# A minibinder against a beta-ketoacyl synthase domain protein

A tyrosine projects from one of the target's helices, in a site that also includes a beta strand and a leucine-rich helix. The target is a beta-ketoacyl synthase N-terminal domain-containing protein from Pseudoalteromonas, possibly just one domain of it.

Target sequence: MTLNVLNYAIVDEPRDKTNKQLRQELKHDFAINGRRLDNFTLTAMKAVAKIAPSLNSENRYALFSAAQYFSLELLQSLLLDLAQNTPLKPLDFVATVGNAANYYLAKQFNLAATNLFLGCTDNKLSKTLLVAELDLSEQNSDAAIIVIWQESEKTRRCYALLVELAPQQATDVNANELIAQLDAGAKTPFVVN

Starting binder, 63 residues: GIEYFKVDVVIFDSESENPEDYAKKEIDVKVDENGDFSYNLKLIRPYDPSTFKKIEYIVIMRR

Predicted structure:
């Protein structure tokens, strides 16, 4: 399993940054209308916007994204609501299942191929890389955007990667070290396995 | 315009060796002109995920 990382961006927003501040930054810096979007989505919008100039309008792009929610109680409540047909709260749904974020990302950046979110998963990066590689190897898309949310008590961090199949099996970065290498400023392009 | 799409949510126990230990929901999504979502939930496989040891889920958007 190998992917060539063509470009990436890291967005690291303070947790207490207001929705209005994020929307204003997105509009000012990228001319993107973030009206009615939550901070989870806006942070990813910003990350993908930073790599969007690398996108080729002739390519079909998939979107693979993953998050690990730290509020197990909220996830359990949402899953029980789904099992009992209780009406979902819009913000809980977006925060927990990620489908609204993926919808808005795909719409904004014309990511028209496969669209998949992985929730509450260990090894979310490794699994997301695997799914992207499998999807690309089946020629369902020309390339993919990978979006990984990583949140803490103080920050909302989001990684956006532009990837394609690696033409060779040589590996520059192991998948388990990828986040550390991105944080350290790894230079693109490089191959991850 | 008003947009419609479907979302499949598969909820599974990643520690279970039994491939039947999953729940599946289909959500019909409507997005209005303002970008507001509304939902209609269909229980495809009403398995109770509260007994799962390690919950993971996959969300697939399809048209």
């Amino acid at each position: 399993m190998t992917l060539n990382v063509l470009n990436y961006a890291i967005v690291d927003e303070p947790r207490d940054k207001t929705n209005k501040q994020l929307r204003q930054e997105l509009k000012h810096d990228f001319a993107i209308n973030g009206r009615r979007l939550d901070n989870f989505t806006l942070t990813a919008m910003k990350a993908v916007a930073k790599i969007a100039p690398s996108l080729n309008s002739e390519n079909r792009y998939a979107l693979f994204s993953a998050a690990q929610y730290f509020s197990l109680e909220l996830l359990q409540s949402l899953l029980l609501d789904l099992a009992q047909n209780t009406p979902l709260k819009p913000l809980d749904f977006v925060a927990t299942v990620g489908n609204a974020a993926n919808y808005y990302l795909a719409k904004q950046f014309n990511l028209a191929a496969t669209n998949l979110f992985l929730g509450c998963t260990d090894n979310k990066l490794s699994k997301t890389l695997l799914v992207a590689e499998l999807d690309l190897s089946e020629q369902n898309s020309d390339a993919a955007i990978i979006v990984i949310w990583q949140e803490s008590e103080k920050t909302r961090r989001c990684y956006a990667l532009l990837v394609e199949l690696a033409p060779q099996q040589a590996t520059d970065v192991n998948a388990n070290e990828l986040i550390a290498q991105l944080d350290a400023g790894a230079k693109t392009p490089f191959v991850v396995n | 315009g008003i947009e419609y799409f479907k979302v499949d949510v598969v909820i599974f126990d990643s520690e279970s060796e039994n491939p039947e230990d999953y729940a599946k929901k289909e959500i019909d999504v409507k997005v209005d002109e303002n970008g507001d979502f509304s939902y209609n939930l269909k229980l495809i496989r009403p398995y109770d995920p509260s007994t799962f040891k390690k919950i993971e889920y996959i969300v697939i958007m399809r048209r």

Every structure and binding outcome here is computed, not measured.

At the start, the binder's fourth strand pairs with target Asn115, Phe117 and Gly119, while binder Glu3, Phe5, Val31, Phe37 and Met61 surround that tyrosine, Tyr103. Each round makes one substitution in the working design, the best so far, and is compared with it.

## The first and fourth strands

Round 1. What does Tyr57→Leu do in the binder's fourth strand?

Result: It is predicted to diminish binding greatly, so Tyr57 stays. The tyrosine lies against target Leu75, Phe117 and their neighbours, and hydrogen-bonds to the backbone of Thr96. The leucine variant cannot be placed reliably on the target. A shorter side chain with no ring or hydroxyl probably cannot fill the same space.

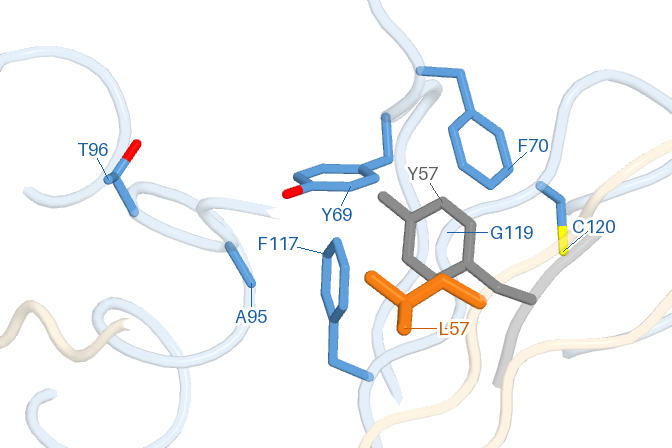
Tyr57→Leu near target Phe70, Thr96, Phe117 and Gly119, with the old side chain gray, the new one orange and target residues blue. The close-ups each come from a single predicted structure, whose polar contacts are dashed; only those that persist from model to model count as bonds in the text.

Round 2. How does Val7→Leu fare in the first strand?

Result: The variant is a better predicted binder and becomes the working design. Valine only grazes target Asn99, and leucine holds no consistent contact at this stage. Binder Tyr39 gains packing against target Pro90 and Val94, while binder Glu3 and Val59 lose theirs against Tyr103 and Asn99, respectively. The benefit may be indirect, with the larger side chain adjusting how the sheet sits.

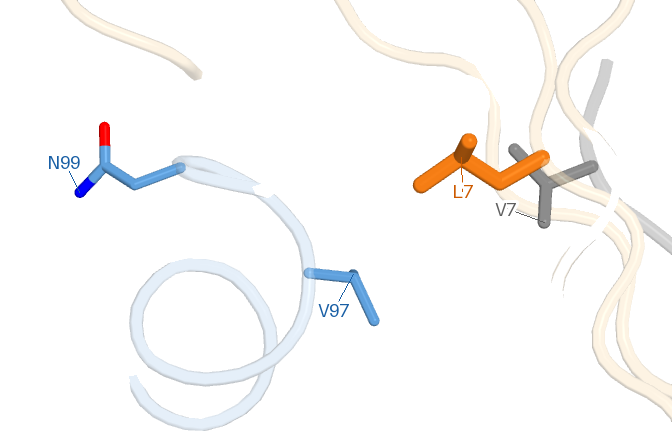
Val7→Leu with target Val97 and Asn99.

Round 3. What follows from Ile60→Lys in the fourth strand?

Result: It is expected to hurt badly, and Ile60 remains. Isoleucine rests against target Leu116, whereas the lysine variant yields no trustworthy bound arrangement. Losing a beta-branched, strand-favoring residue may unsettle the pairing in this particular design.

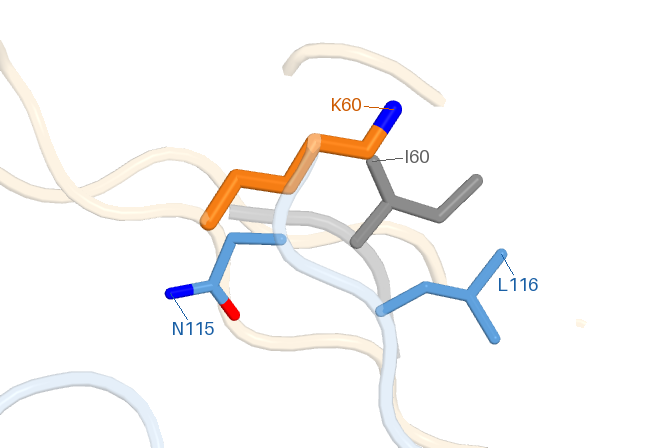
Ile60→Lys laid onto the earlier design's pose, beside target Asn115 and Leu116.

Round 4. What is the effect of Val10→Ile in the first strand?

Result: This is a poorer predicted binder and is set aside. Neither side chain keeps contact with the target, but binder Tyr39 loses its packing against target Pro90 and Val94. The extra bulk may act through the binder's own fold.

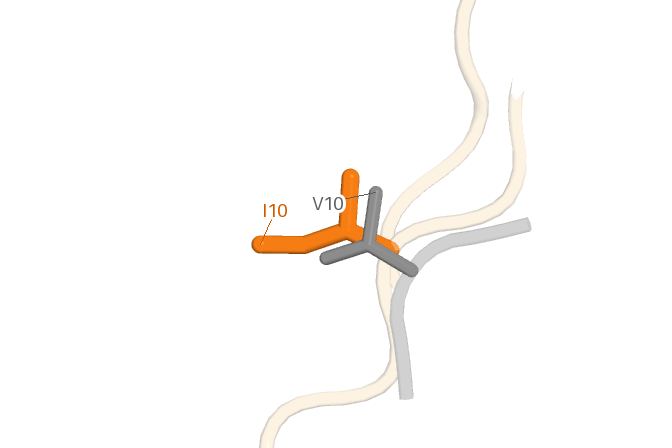
Val10→Ile, with no target residue near enough to draw.

## The second strand and the loops

Round 5. How does the design respond to Lys25→Ile in the second strand?

Result: The substitution is predicted to boost binding and is carried forward. Lysine touches target Leu82, while isoleucine reaches Leu78 and Leu79 as well. A branched, uncharged side chain plausibly suits this greasy helix face better, even though binder Tyr39 gives up contact with target Pro90 and Phe93.

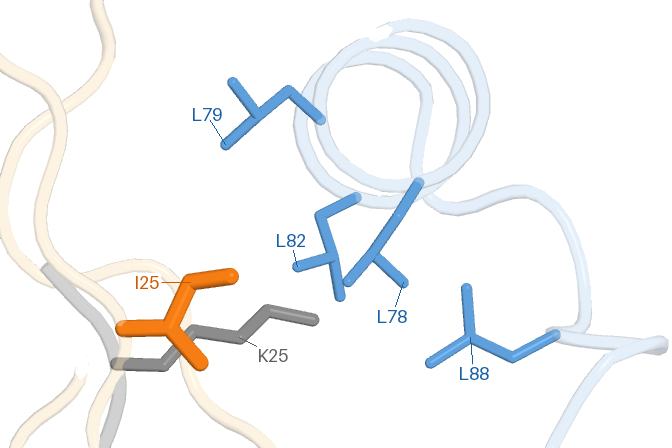
Lys25→Ile with target Leu78, Leu79, Leu82 and Leu88.

Round 6. What does Asn34→Asp do in a binder loop?

Result: Predicted binding is about the same, so Asn34 stays. Both residues form a backbone hydrogen bond with target Arg36, and the added negative charge produces no new salt bridge. Elsewhere, binder Glu56 loses a hydrogen bond to target Thr121.

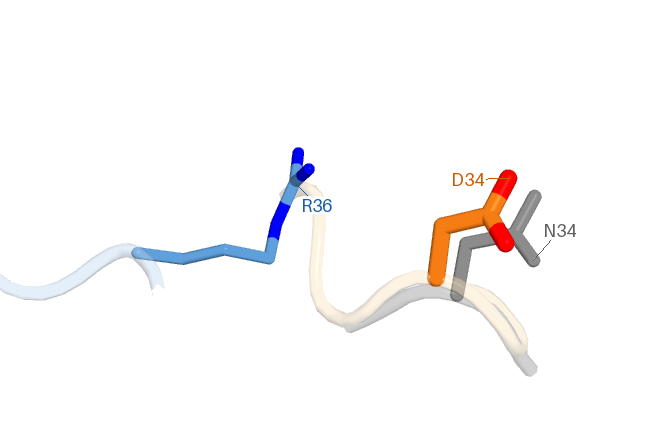
Asn34→Asp beside target Arg36.

Round 7. What about Pro49→Ile, in another loop?

Result: It is expected to make little difference and is not kept. Proline lies against target Gln76, Leu79 and Leu80, with a backbone hydrogen bond to Gln76. Isoleucine retains only the packing against Gln76 and Leu79, while binder Val59 picks up target Asn99. The losses and the gain may offset each other.

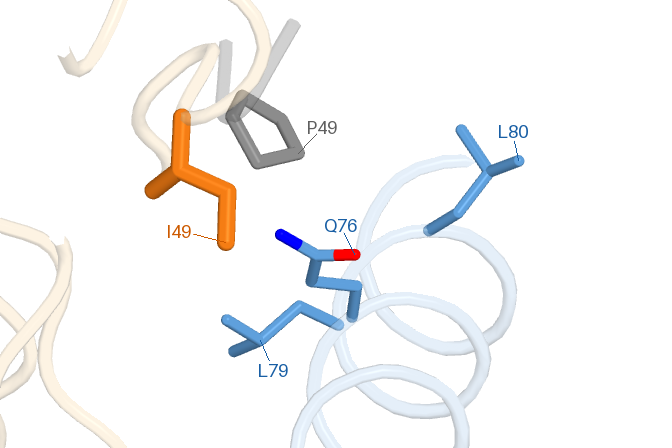
Pro49→Ile with target Gln76, Leu79 and Leu80.

Round 8. How does the loop substitution Ser14→Asn turn out?

Result: It is predicted to diminish binding, and Ser14 is retained. Serine has no lasting target contact, whereas asparagine hydrogen-bonds to target Lys127, and binder Tyr57 adds contact with target Phe70. These gains do not explain the decline.

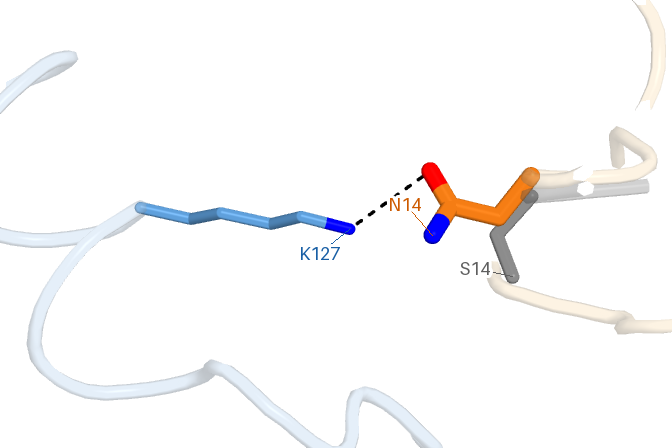
Ser14→Asn beside target Lys127.

## Across the binder's sheet

Round 9. What happens with Met61→Phe in the fourth strand?

Result: It is expected to hurt, so Met61 stays. Both residues touch target Asn115 and pair with its backbone, but phenylalanine meets target Asn102 where methionine meets Tyr103. A flexible chain may reach the tyrosine in a way that a rigid ring cannot.

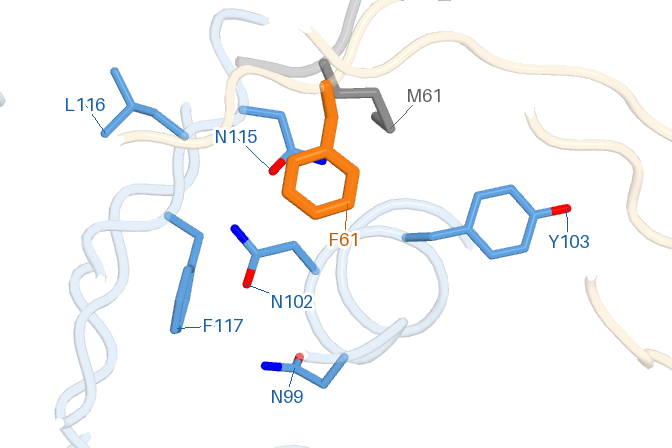
Met61→Phe with target Asn102, Tyr103 and Asn115 among the residues drawn.

Round 10. What does Leu41→Pro do in the third strand?

Result: It gives a better predicted binder, the new working design. Leucine contacts target Leu88 and Val94, while proline sits against Leu82, and binder Tyr39 gains a hydrogen bond to target Asn99. Proline often disrupts strands, but here its constrained backbone may position this stretch favorably against the target.

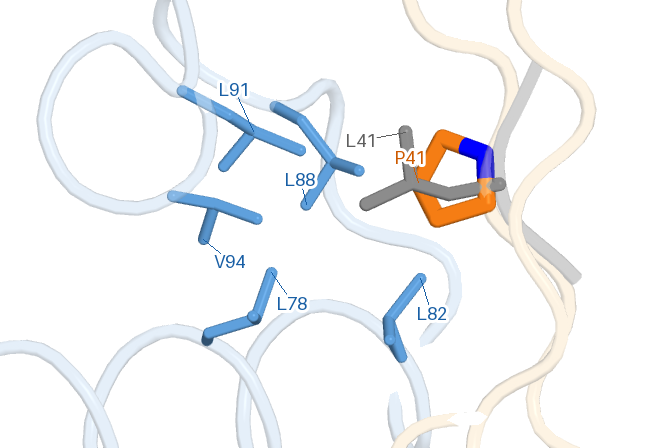
Leu41→Pro with target Leu78, Leu82, Leu88, Leu91 and Val94.

Round 11. How does Ile60→Lys fare in the fourth strand of this working design?

Result: Predicted binding is essentially unchanged, and Ile60 stays. Lysine touches target Leu116 as isoleucine does, presumably through its hydrocarbon stem, while binder Ile55 loses contact with target Gln76. The contrast with round 3 suggests that context matters: with Ile25 and Pro41 both present, the interface may tolerate a change it previously could not.

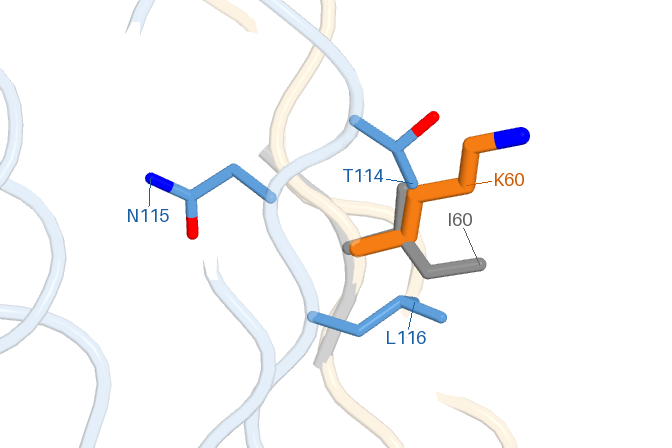
Ile60→Lys with target Thr114, Asn115 and Leu116.

Round 12. What is the effect of Ala23→Glu in the second strand?

Result: The variant is a poorer predicted binder and is dropped. Alanine nestles against target Leu79, which glutamate only brushes. Binder Ile25 and Leu43 lose target Leu78 and Ala83, respectively, and binder Pro49 loses its hydrogen bond to Gln76. Although the fourth strand gains some packing, the larger, charged side chain appears to loosen the fit along the hydrophobic helix.

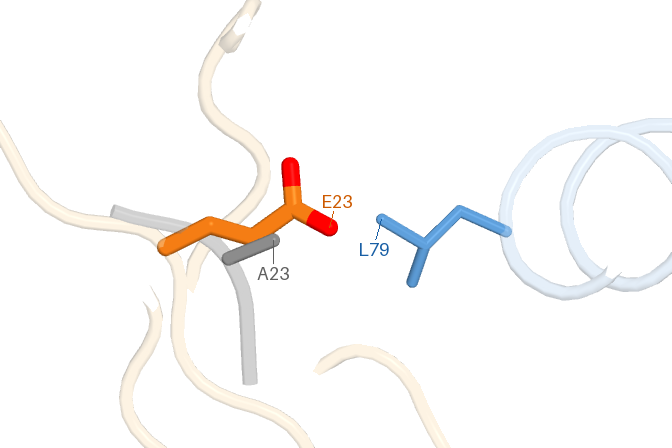
Ala23→Glu beside target Leu79.

## The third and fourth strands

Round 13. What follows from Asp36→Tyr in the third strand?

Result: It is expected neither to help nor to hurt, and Asp36 remains. A salt bridge to target Arg36 gives way to packing against the same residue, which binder Asn34 now also leans on. Aromatic rings can lie along arginine side chains, so one interaction may replace the other.

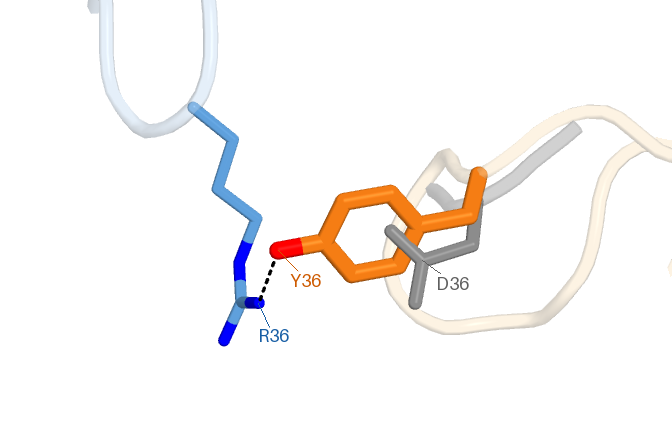
Asp36→Tyr beside target Arg36.

Round 14. How does the neighbouring substitution Gly35→Phe turn out?

Result: Predicted binding holds about level, so Gly35 stays. Glycine's backbone hydrogen bond to target Tyr104 is traded for phenylalanine's contact with Lys107. Binder Phe37 also loses target Ala100, and binder Tyr39 its hydrogen bond to Asn99. The new packing may just make up for these losses.

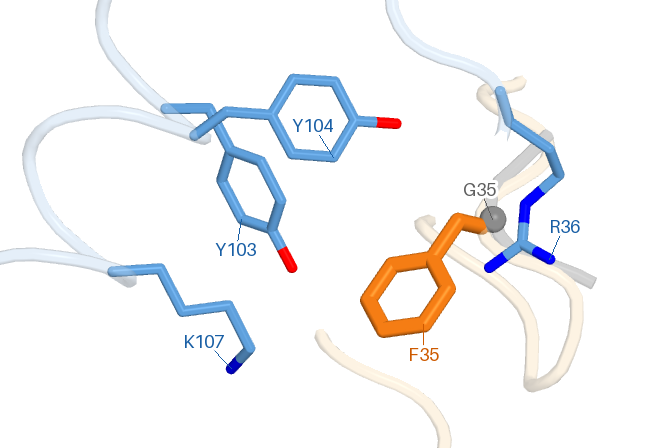
Gly35→Phe with target Arg36, Tyr103, Tyr104 and Lys107.

Round 15. What does Val59→Leu do in the fourth strand?

Result: The variant is a comparable predicted binder, and Val59 is retained. Both residues lie against target Phe117 and pair with its backbone. Leucine also reaches target Val97 and Asn99, but that extra reach seems to add little.

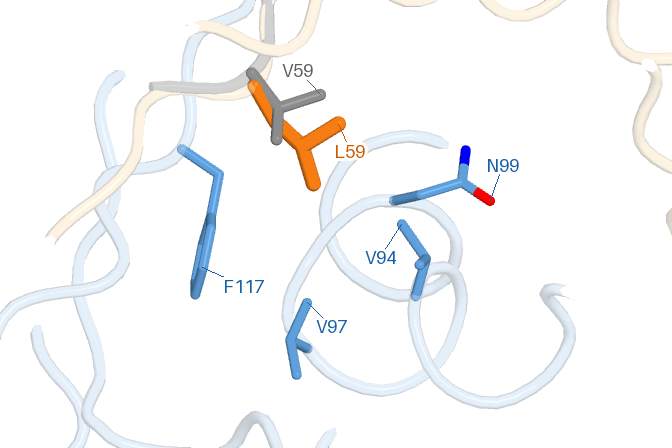
Val59→Leu with target Val94, Val97, Asn99 and Phe117.

## The whole interface

The best design overall comes from round 10. It carries Val7→Leu, Lys25→Ile and Leu41→Pro, and is a far better predicted binder than the start.

Final binder: GIEYFKLDVVIFDSESENPEDYAKIEIDVKVDENGDFSYNPKLIRPYDPSTFKKIEYIVIMRR

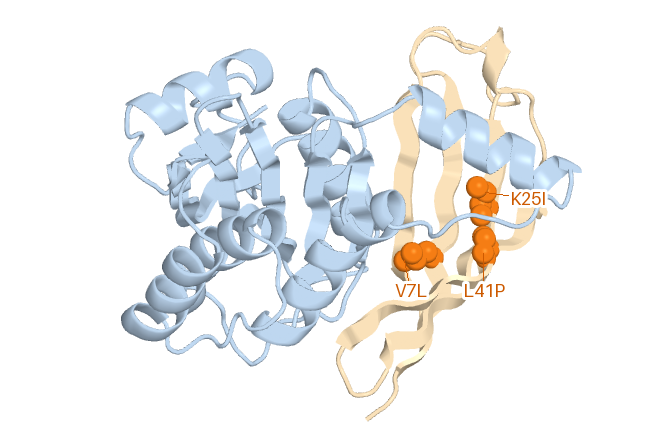
The final complex, with the target pale blue, the binder pale orange and the side chains that differ from the start as orange spheres.

The predictions favor a binder strand paired with the target from Asn115 to Gly119, carrying tyrosine rather than leucine at binder position 57 and methionine rather than phenylalanine at 61. Position 59 accepts valine or leucine. Isoleucine is the safer choice at 60, where tolerance of lysine depends on the rest of the design.

Against the target's leucine-rich helix, they favor nonpolar binder residues: a small alanine at 23, isoleucine at 25 and proline at 41. Charged side chains at 23 and 25 are best avoided. Leucine is preferred at 7, which touches target Asn99 in the final model.

Binder Glu3, Phe5, Val31 and Phe37 surround target Tyr103, and binder Lys54 and Glu56 form salt bridges with target Asp122 and Lys127, though no round tests these positions. Binder positions 34 to 36 and 49 tolerate the substitutions tried. Away from the main contacts, the predictions favor keeping Val10 and Ser14 over the larger isoleucine and asparagine.